# Mutations at a nanobody interface with an Aha1-like protein

A tryptophan on a target strand, accompanied by aromatic and aliphatic side chains from a helix, marked a hydrophobic site with an acidic border. The target was an Activator of Hsp90 ATPase homologue 1/2-like C-terminal domain-containing protein from Bacteroidota. All structures and binding outcomes described here were computed, and none was measured.

Target sequence: MIVTGDHLFTNTMKDFTKYYIIPAQPAEIYIALTNPATIQLWTGQKADMSTVPGSEFSLWNDSIAGRNIEFEDGKKIVQEWYFGDQEEESIVTIKLHPHKSGTSVELRHTNIPDSEFEDIVEGWDEVYFGSLLEFYDEE

Starting nanobody: QWQLVESGGGLVQAGGSLRLSCTASGFPIVSNDVGWYRQTAGNEREWVAFIKILGMAQYADSVKGRFTISRDNAKNTVYLQMNSLKPEDTAVYYCAAEDVKTGRESWGQGTPVTVSS

Folding the sequences together gives this model.
């Protein structure tokens, strides 16, 4: 019996969870995340998206690509996001919770490579949800 | 006007490390795909690594596990950390970005890297 223990290899992937308050109703945000014409309005970039489980999607002119897994209308979106050379599935789960100021958007992103983690967290804050917040900002 | 300025190239022994920097002006790196190509004499430029708009990285097979791309959005700079360098990595390294609105590519002037035995 070979006793194996790799005490140096326990944390090559990280999970990220964050809540964003968006001043729009859950149904509006669900459409903004799933309707390609609406996605193009708030991103300003080409998008390909549907609500068919198993369908592939792309965002920001193919900068982001993945596969849709699950939808609950007005409530939940589950997607695999592609990291080109990664075998582990990187899962994005977005849940929409009613909030007195609009919606509390719960983002969970699993299996983010450690070397990319800080950049991806900043990308979620500044690019994805930063753009979505700006879209719903009043004039 | 979009501008990209590379730095950090030089001469290094095989097995050594080098860090390239690419500082952008005229656009925010966080809003575009930005990355690195390399070119040897008489050959087409080959892509090396890119950091995607949300921070996801992609690598050419020849550099996976040895090179790491990252960015510092506050300094508007993209980095390429090159470890375990091989003579085959000898090339002029170019920083590049694509303007997604126009489709125009912007390129730096290149920084030469030489890996000696």
């Amino acid at each position: 019996m070979i006793v194996t223990g790799d005490h140096l290899f326990t944390n090559t992937m990280k999970d990220f969870t964050k809540y964003y308050i968006i001043p729009a109703q859950p149904a509006e945000i669900y459409i903004a995340l799933t309707n390609p014409a609406t996605i193009q309005l708030w991103t300003g970039q080409k998008a390909d998206m549907s609500t068919v489980p198993g369908s592939e999607f792309s965002l920001w002119n193919d900068s982001i690509a993945g596969r849709n897994i699950e939808f609950e209308d007005g409530k939940k979106i589950v997607q695999e996001w592609y990291f080109g050379d990664q075998e582990e599935e990187s899962i994005v789960t977005i849940k929409l919770h009613p909030h007195k100021s609009g919606t509390s958007v719960e983002l969970r992103h699993t299996n983010i490579p450690d070397s990319e983690f800080e950049d991806i967290v900043e990308g979620w804050d500044e690019v994805y949800f930063g753009s979505l917040l700006e879209f719903y900002d009043e004039e | 006007q979009w501008q990209l300025v590379e730095s950090g190239g030089g001469l290094v022994q095989a097995g050594g490390s080098l860090r390239l920097s690419c500082t952008a002006s005229g656009f925010p790196i966080v809003s575009n795909d930005v990355g690195w190509y390399r070119q040897t004499a008489g050959n087409e430029r080959e892509w090396v690594a890119f950091i995607k708009i949300l921070g996801m990285a992609q690598y050419a097979d020849s550099v996976k596990g040895r090179f790491t791309i990252s960015r510092d959005n506050a300094k508007n700079t993209v980095y390429l950390q090159m470890n375990s360098l091989k003579p085959e990595d000898t090339a002029v390294y170019y920083c590049a970005a694509e303007d997604v609105k126009t489709g125009r590519e912007s390129w730096g002037q290149g920084t030469p890297v030489t890996v000696s035995s």

Numbering ran sequentially along each chain, without an antibody scheme. Initially, the binder's CDR2 placed I53, L54 and M56 against the hydrophobic surface around target I64 and W81. Each step mutated the working design, meaning the best-ranked binder up to that point.

## Step 1: M56R+K101H

Binder M56 lay against target I64, W81, F83 and I120, while K101 in CDR3 had no persistent partner. Predicted binding was far stronger, and the variant became the working design.

In a shifted pose, R56 met target F83, G84, P113 and E116 and hydrogen-bonded to Q86. H101 contacted target W60 and hydrogen-bonded to S131 and, through its backbone, Q45. Arginine may have suited the acidic border, but neither mutation was tested alone.

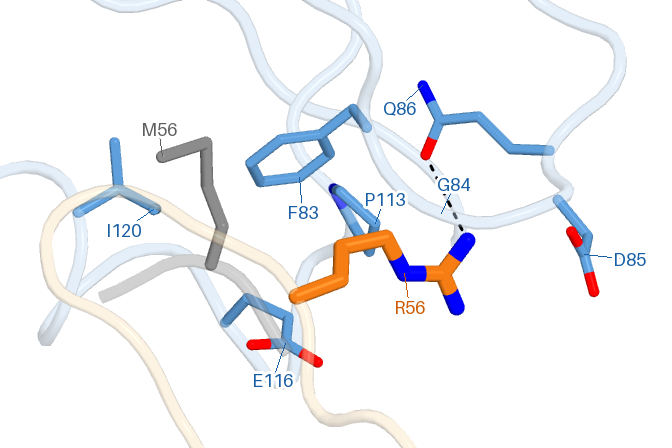
M56R, with the old side chain gray and the new one orange, beside target F83, Q86 and E116 in blue. In every panel, a dashed line is a polar contact in that particular model; the description keeps to bonds found in a majority of the models.

## Step 2: S31Y+I53V

Binder S31 in CDR1 grazed target V127, and I53 rested on target W60. The pair ranked far worse and was discarded. No reliable pose emerged, and the earlier contacts did not explain why.

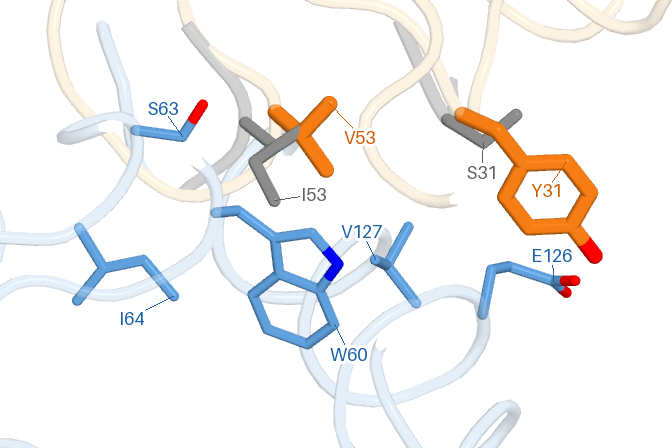
S31Y+I53V with target W60, E126 and V127.

## Step 3: K52T+I53V+L54F

Binder K52 hydrogen-bonded to the target D62 backbone, I53 touched target W60, and L54 sat among target I64, W81, I120, G123, W124 and Y128. A large predicted loss ruled the variant out. Its placement was uncertain; phenylalanine may have been too bulky for the leucine's pocket.

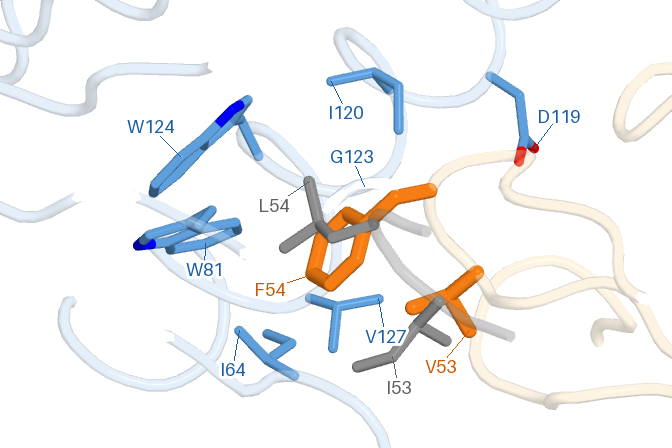
I53V+L54F with target I64, W81 and W124.

## Step 4: G55M+H101V+T102V

Binder G55 lightly touched target F83, E116 and I120. H101 engaged target Q45, W60 and S131, and T102 brushed target Q45. The predicted effect was strongly negative, so the working design stood. No dependable complex was modelled, perhaps because methionine crowded the interface or valine lacked histidine's polar ring.

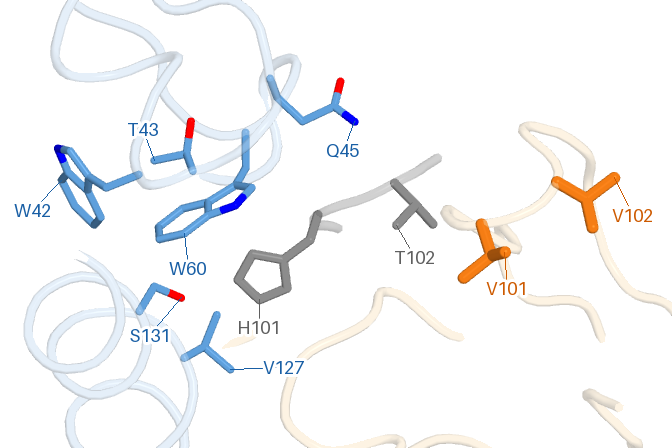
H101V+T102V with target Q45, W60 and S131.

## Step 5: I53G+G55A+R56H

Within CDR2, I53 contacted target W60, G55 skimmed target I120, and R56 reached target F83, Q86 and E116. Far inferior by the score, this variant was dropped. Its pose was unresolved, and moving a glycine could have changed the loop's preferred shape.

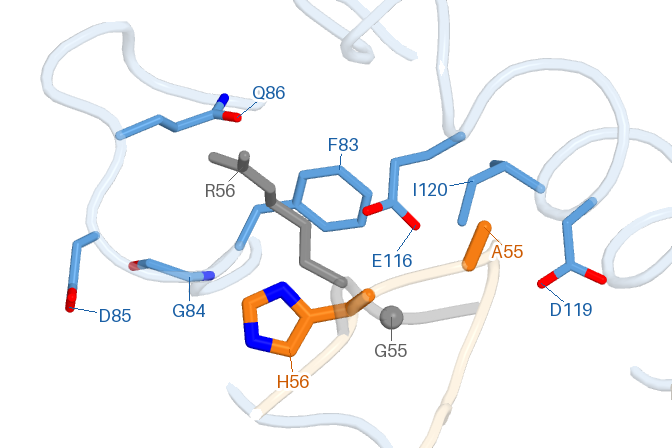
G55A+R56H with target F83, Q86 and E116.

## Step 6: L54K+G55A+R56K

Binder L54 occupied the pocket at target W81 and W124, with G55 and R56 near target F83. Predicted binding was much weaker, and the mutations were rejected. Although no trustworthy pose was available, burying lysine's charge among hydrophobic residues was a plausible cost.

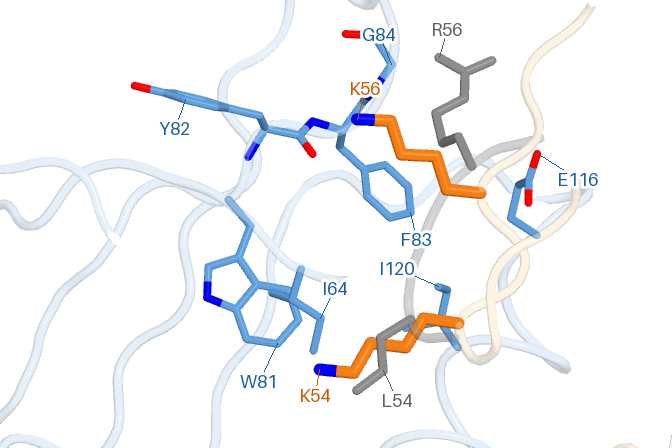
L54K+R56K with target I64, W81 and F83.

## Step 7: G55V+R56Y+H101Y

Binder G55 and R56 faced target F83 and E116, while H101 lay on target W60. The combination ranked far worse and was set aside. It could not be placed reliably, possibly reflecting added bulk or the loss of a positive charge.

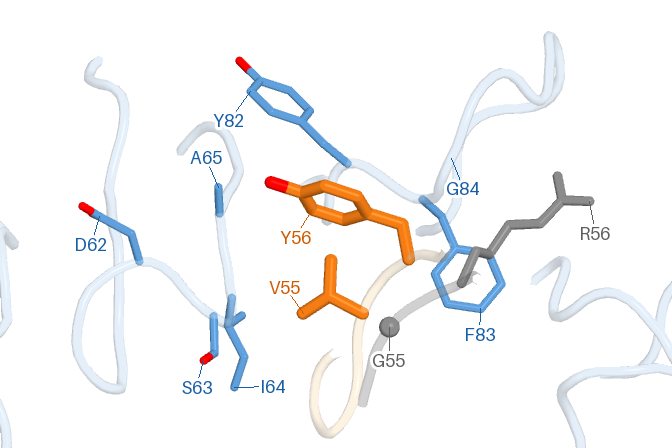
G55V+R56Y with target D62, Y82 and F83.

## Step 8: V30R+I53S+G55M

Binder V30 leaned on target E122 and E126, I53 met target W60, and G55 grazed target F83. The predicted loss was large, leaving the working design unchanged. The binding mode was uncertain. As in earlier replacements of G55, a side chain there may have lacked room.

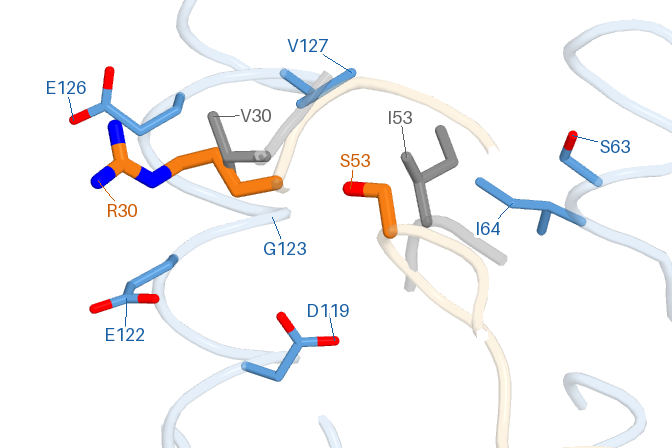
V30R+I53S with target I64, E122 and E126.

## Step 9: K52T+A57K+G103N

Binder K52 contacted target S63 and the D62 backbone. A57 and G103 only brushed target E116 and Q45, respectively. This variant ranked better and became the working design.

T52 hydrogen-bonded to the target S63 backbone, K57 formed salt bridges with target D85 and E116, and N103 hydrogen-bonded to target Q45. Binder R56 left target F83, Q86 and P113 and bonded to the D62 backbone. Charge pairing probably helped, though its share was not isolated.

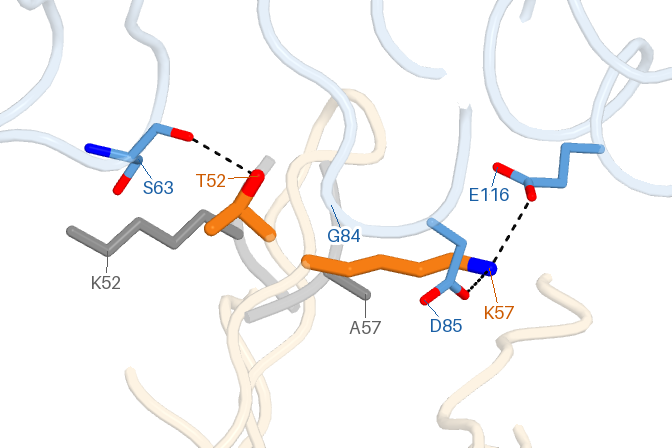
K52T+A57K with target S63, D85 and E116.

## Step 10: P28R+S31Y+I53V

Binder P28 in CDR1 had no lasting contact, S31 skimmed target V127, and I53 touched target W60, I64 and V127. The predicted effect was positive, and all three mutations were carried forward.

R28 formed a salt bridge with target E122, Y31 lay against and hydrogen-bonded to target E126, and V53 retained target V127. Because S31Y+I53V had ranked far worse in step 2, the difference presumably came from P28R, the step 9 background, or both.

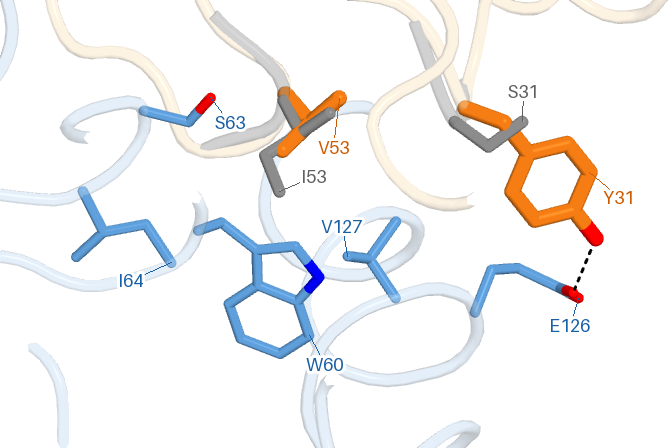
S31Y+I53V with target I64, E126 and V127.

## Step 11: V30P+T52D+G55E

Binder V30 rested on target E122 and E126, T52 bonded to target S63, and G55 now shared a backbone hydrogen bond with target G84. Predicted binding was far weaker, and nothing was retained. No convincing pose was found; the acidic site may have repelled the new carboxylates.

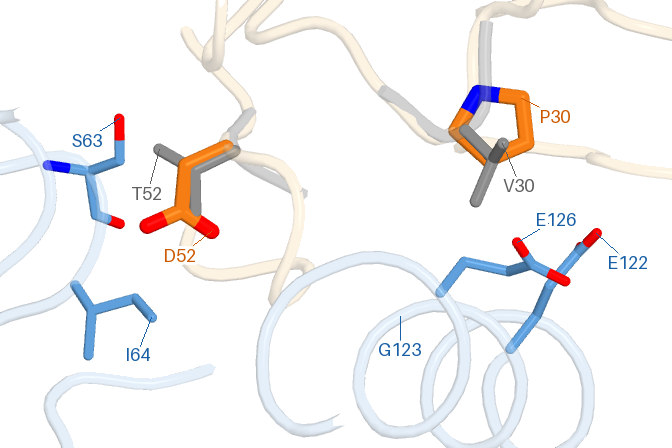
V30P+T52D with target S63, E122 and E126.

## Step 12: V30I+H101S

Binder V30 contacted target E122 and E126, while H101 met target Q45 and W60. The pair was far inferior by the score and was discarded. With the pose undetermined, crowding at position 30 and loss of the histidine ring both remained possible causes.

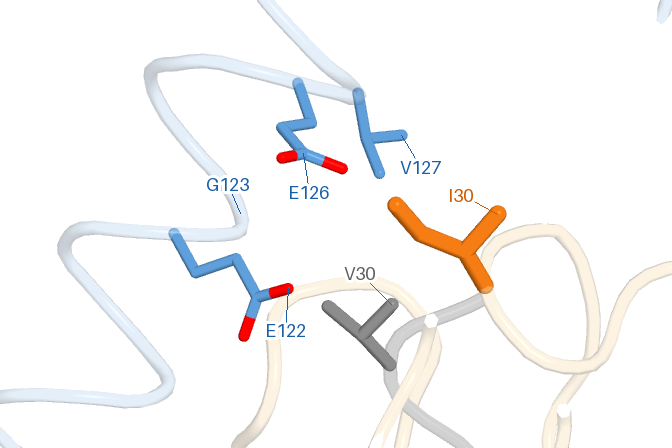
V30I with target E122, G123 and E126.

## Step 13: T52H+K57H+Y59I

Binder T52 bonded to target S63, K57 paired with target D85 and E116, and Y59 in CDR2 hydrogen-bonded to target D85. The variant ranked worse and was not adopted.

H52 and H57 still touched target S63 and G84, respectively, but I59 had no stable partner. The former polar bonds disappeared, along with the backbone bond of binder G55, which probably accounted for the decline.

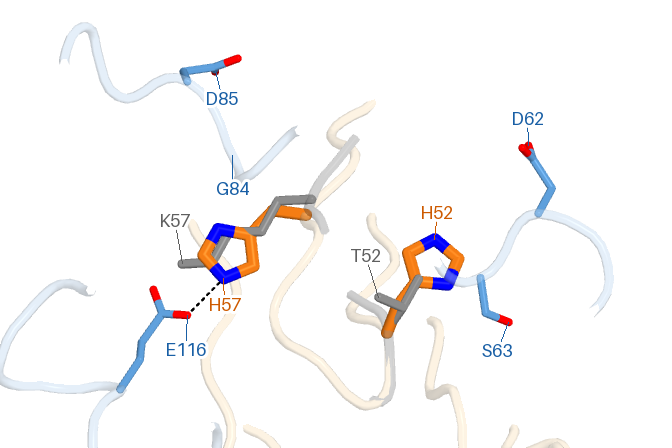
T52H+K57H with target S63, G84 and D85.

## Step 14: V30I+T52D

Binder V30 sat against target E122 and E126, and T52 held the target S63 backbone. A large predicted loss followed, and the working design stood. The pose was unreliable. Both mutations had appeared in earlier losses, but never alone, so either could have been responsible.

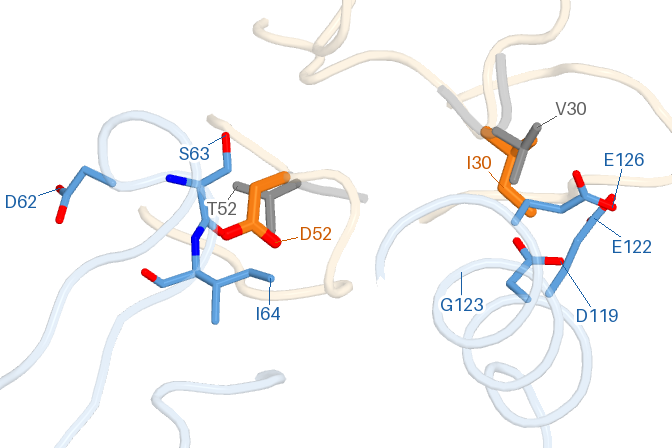
V30I+T52D with target D62, S63 and E122.

## Step 15: T52F+K57I+H101K

Binder T52 engaged target S63, K57 bridged target D85 and E116, and H101 contacted target Q45 and W60. Predicted binding was weaker, and the variant was dropped.

F52 touched target S63 without a hydrogen bond, I57 touched target G84 without salt bridges, and K101 kept the backbone bond to target Q45 but not the W60 contact. As in step 13, packing apparently could not replace polar pairing.

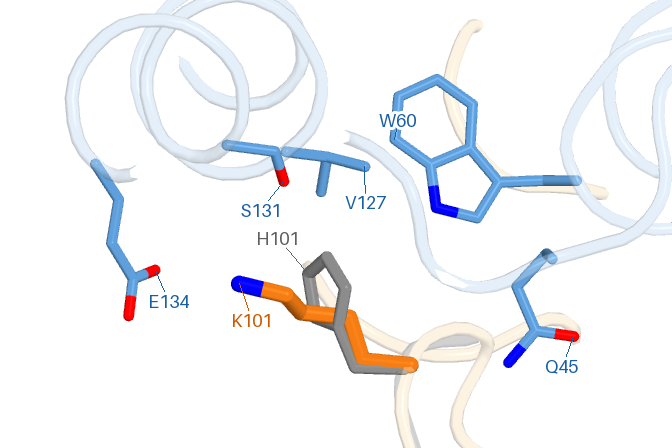
H101K with target Q45, W60 and S131.

## Step 16: D99Q+N103G

In CDR3, D99 had no persistent target contact, and N103 by now only grazed target Q45 and N61. The variant ranked far worse and was rejected. It had no dependable pose, and the contacts offered no explanation. Since earlier designs tolerated G103, D99 may have supported the loop's shape.

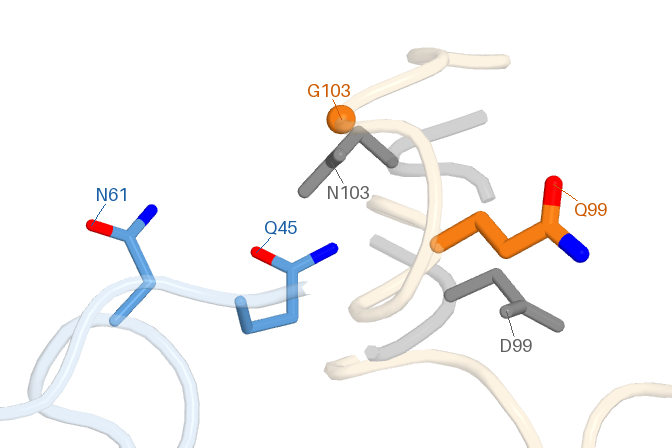
D99Q+N103G with target Q45 and N61.

## P28R+S31Y+K52T+I53V+M56R+A57K+K101H+G103N

The design from step 10 was the best overall. It ranked far better than the starting nanobody, and its interface was predicted with confidence.

Final sequence: QWQLVESGGGLVQAGGSLRLSCTASGFRIVYNDVGWYRQTAGNEREWVAFITVLGRKQYADSVKGRFTISRDNAKNTVYLQMNSLKPEDTAVYYCAAEDVHTNRESWGQGTPVTVSS

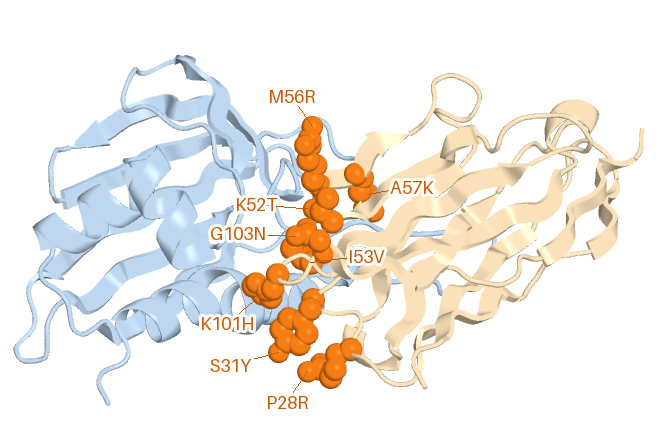
The final complex, with the target pale blue, the binder pale orange and the mutated side chains as orange spheres.

The predictions favored a compact hydrophobic center: binder L54 in the pocket at target W81 and W124, V53 against target V127, and G55 against the target G84 backbone. Around it, they favored positive side chains, with R28 at target E122, R56 at target D62, and K57 at target D85 and E116. Hydrogen-bonding groups completed the interface: Y31 at target E126, Y59 at target D85, and D33 and T52 at target S63. In CDR3, V100 and H101 covered target W60 and bonded through their backbones to Q45.

Because mutations came in groups, the cautions were inferences. The predictions argued against bulk or charge at binder position 54, any side chain at 55, acidic or ring-bearing residues at 52, loss of the charge at 57, and replacement of V30, D99 or H101.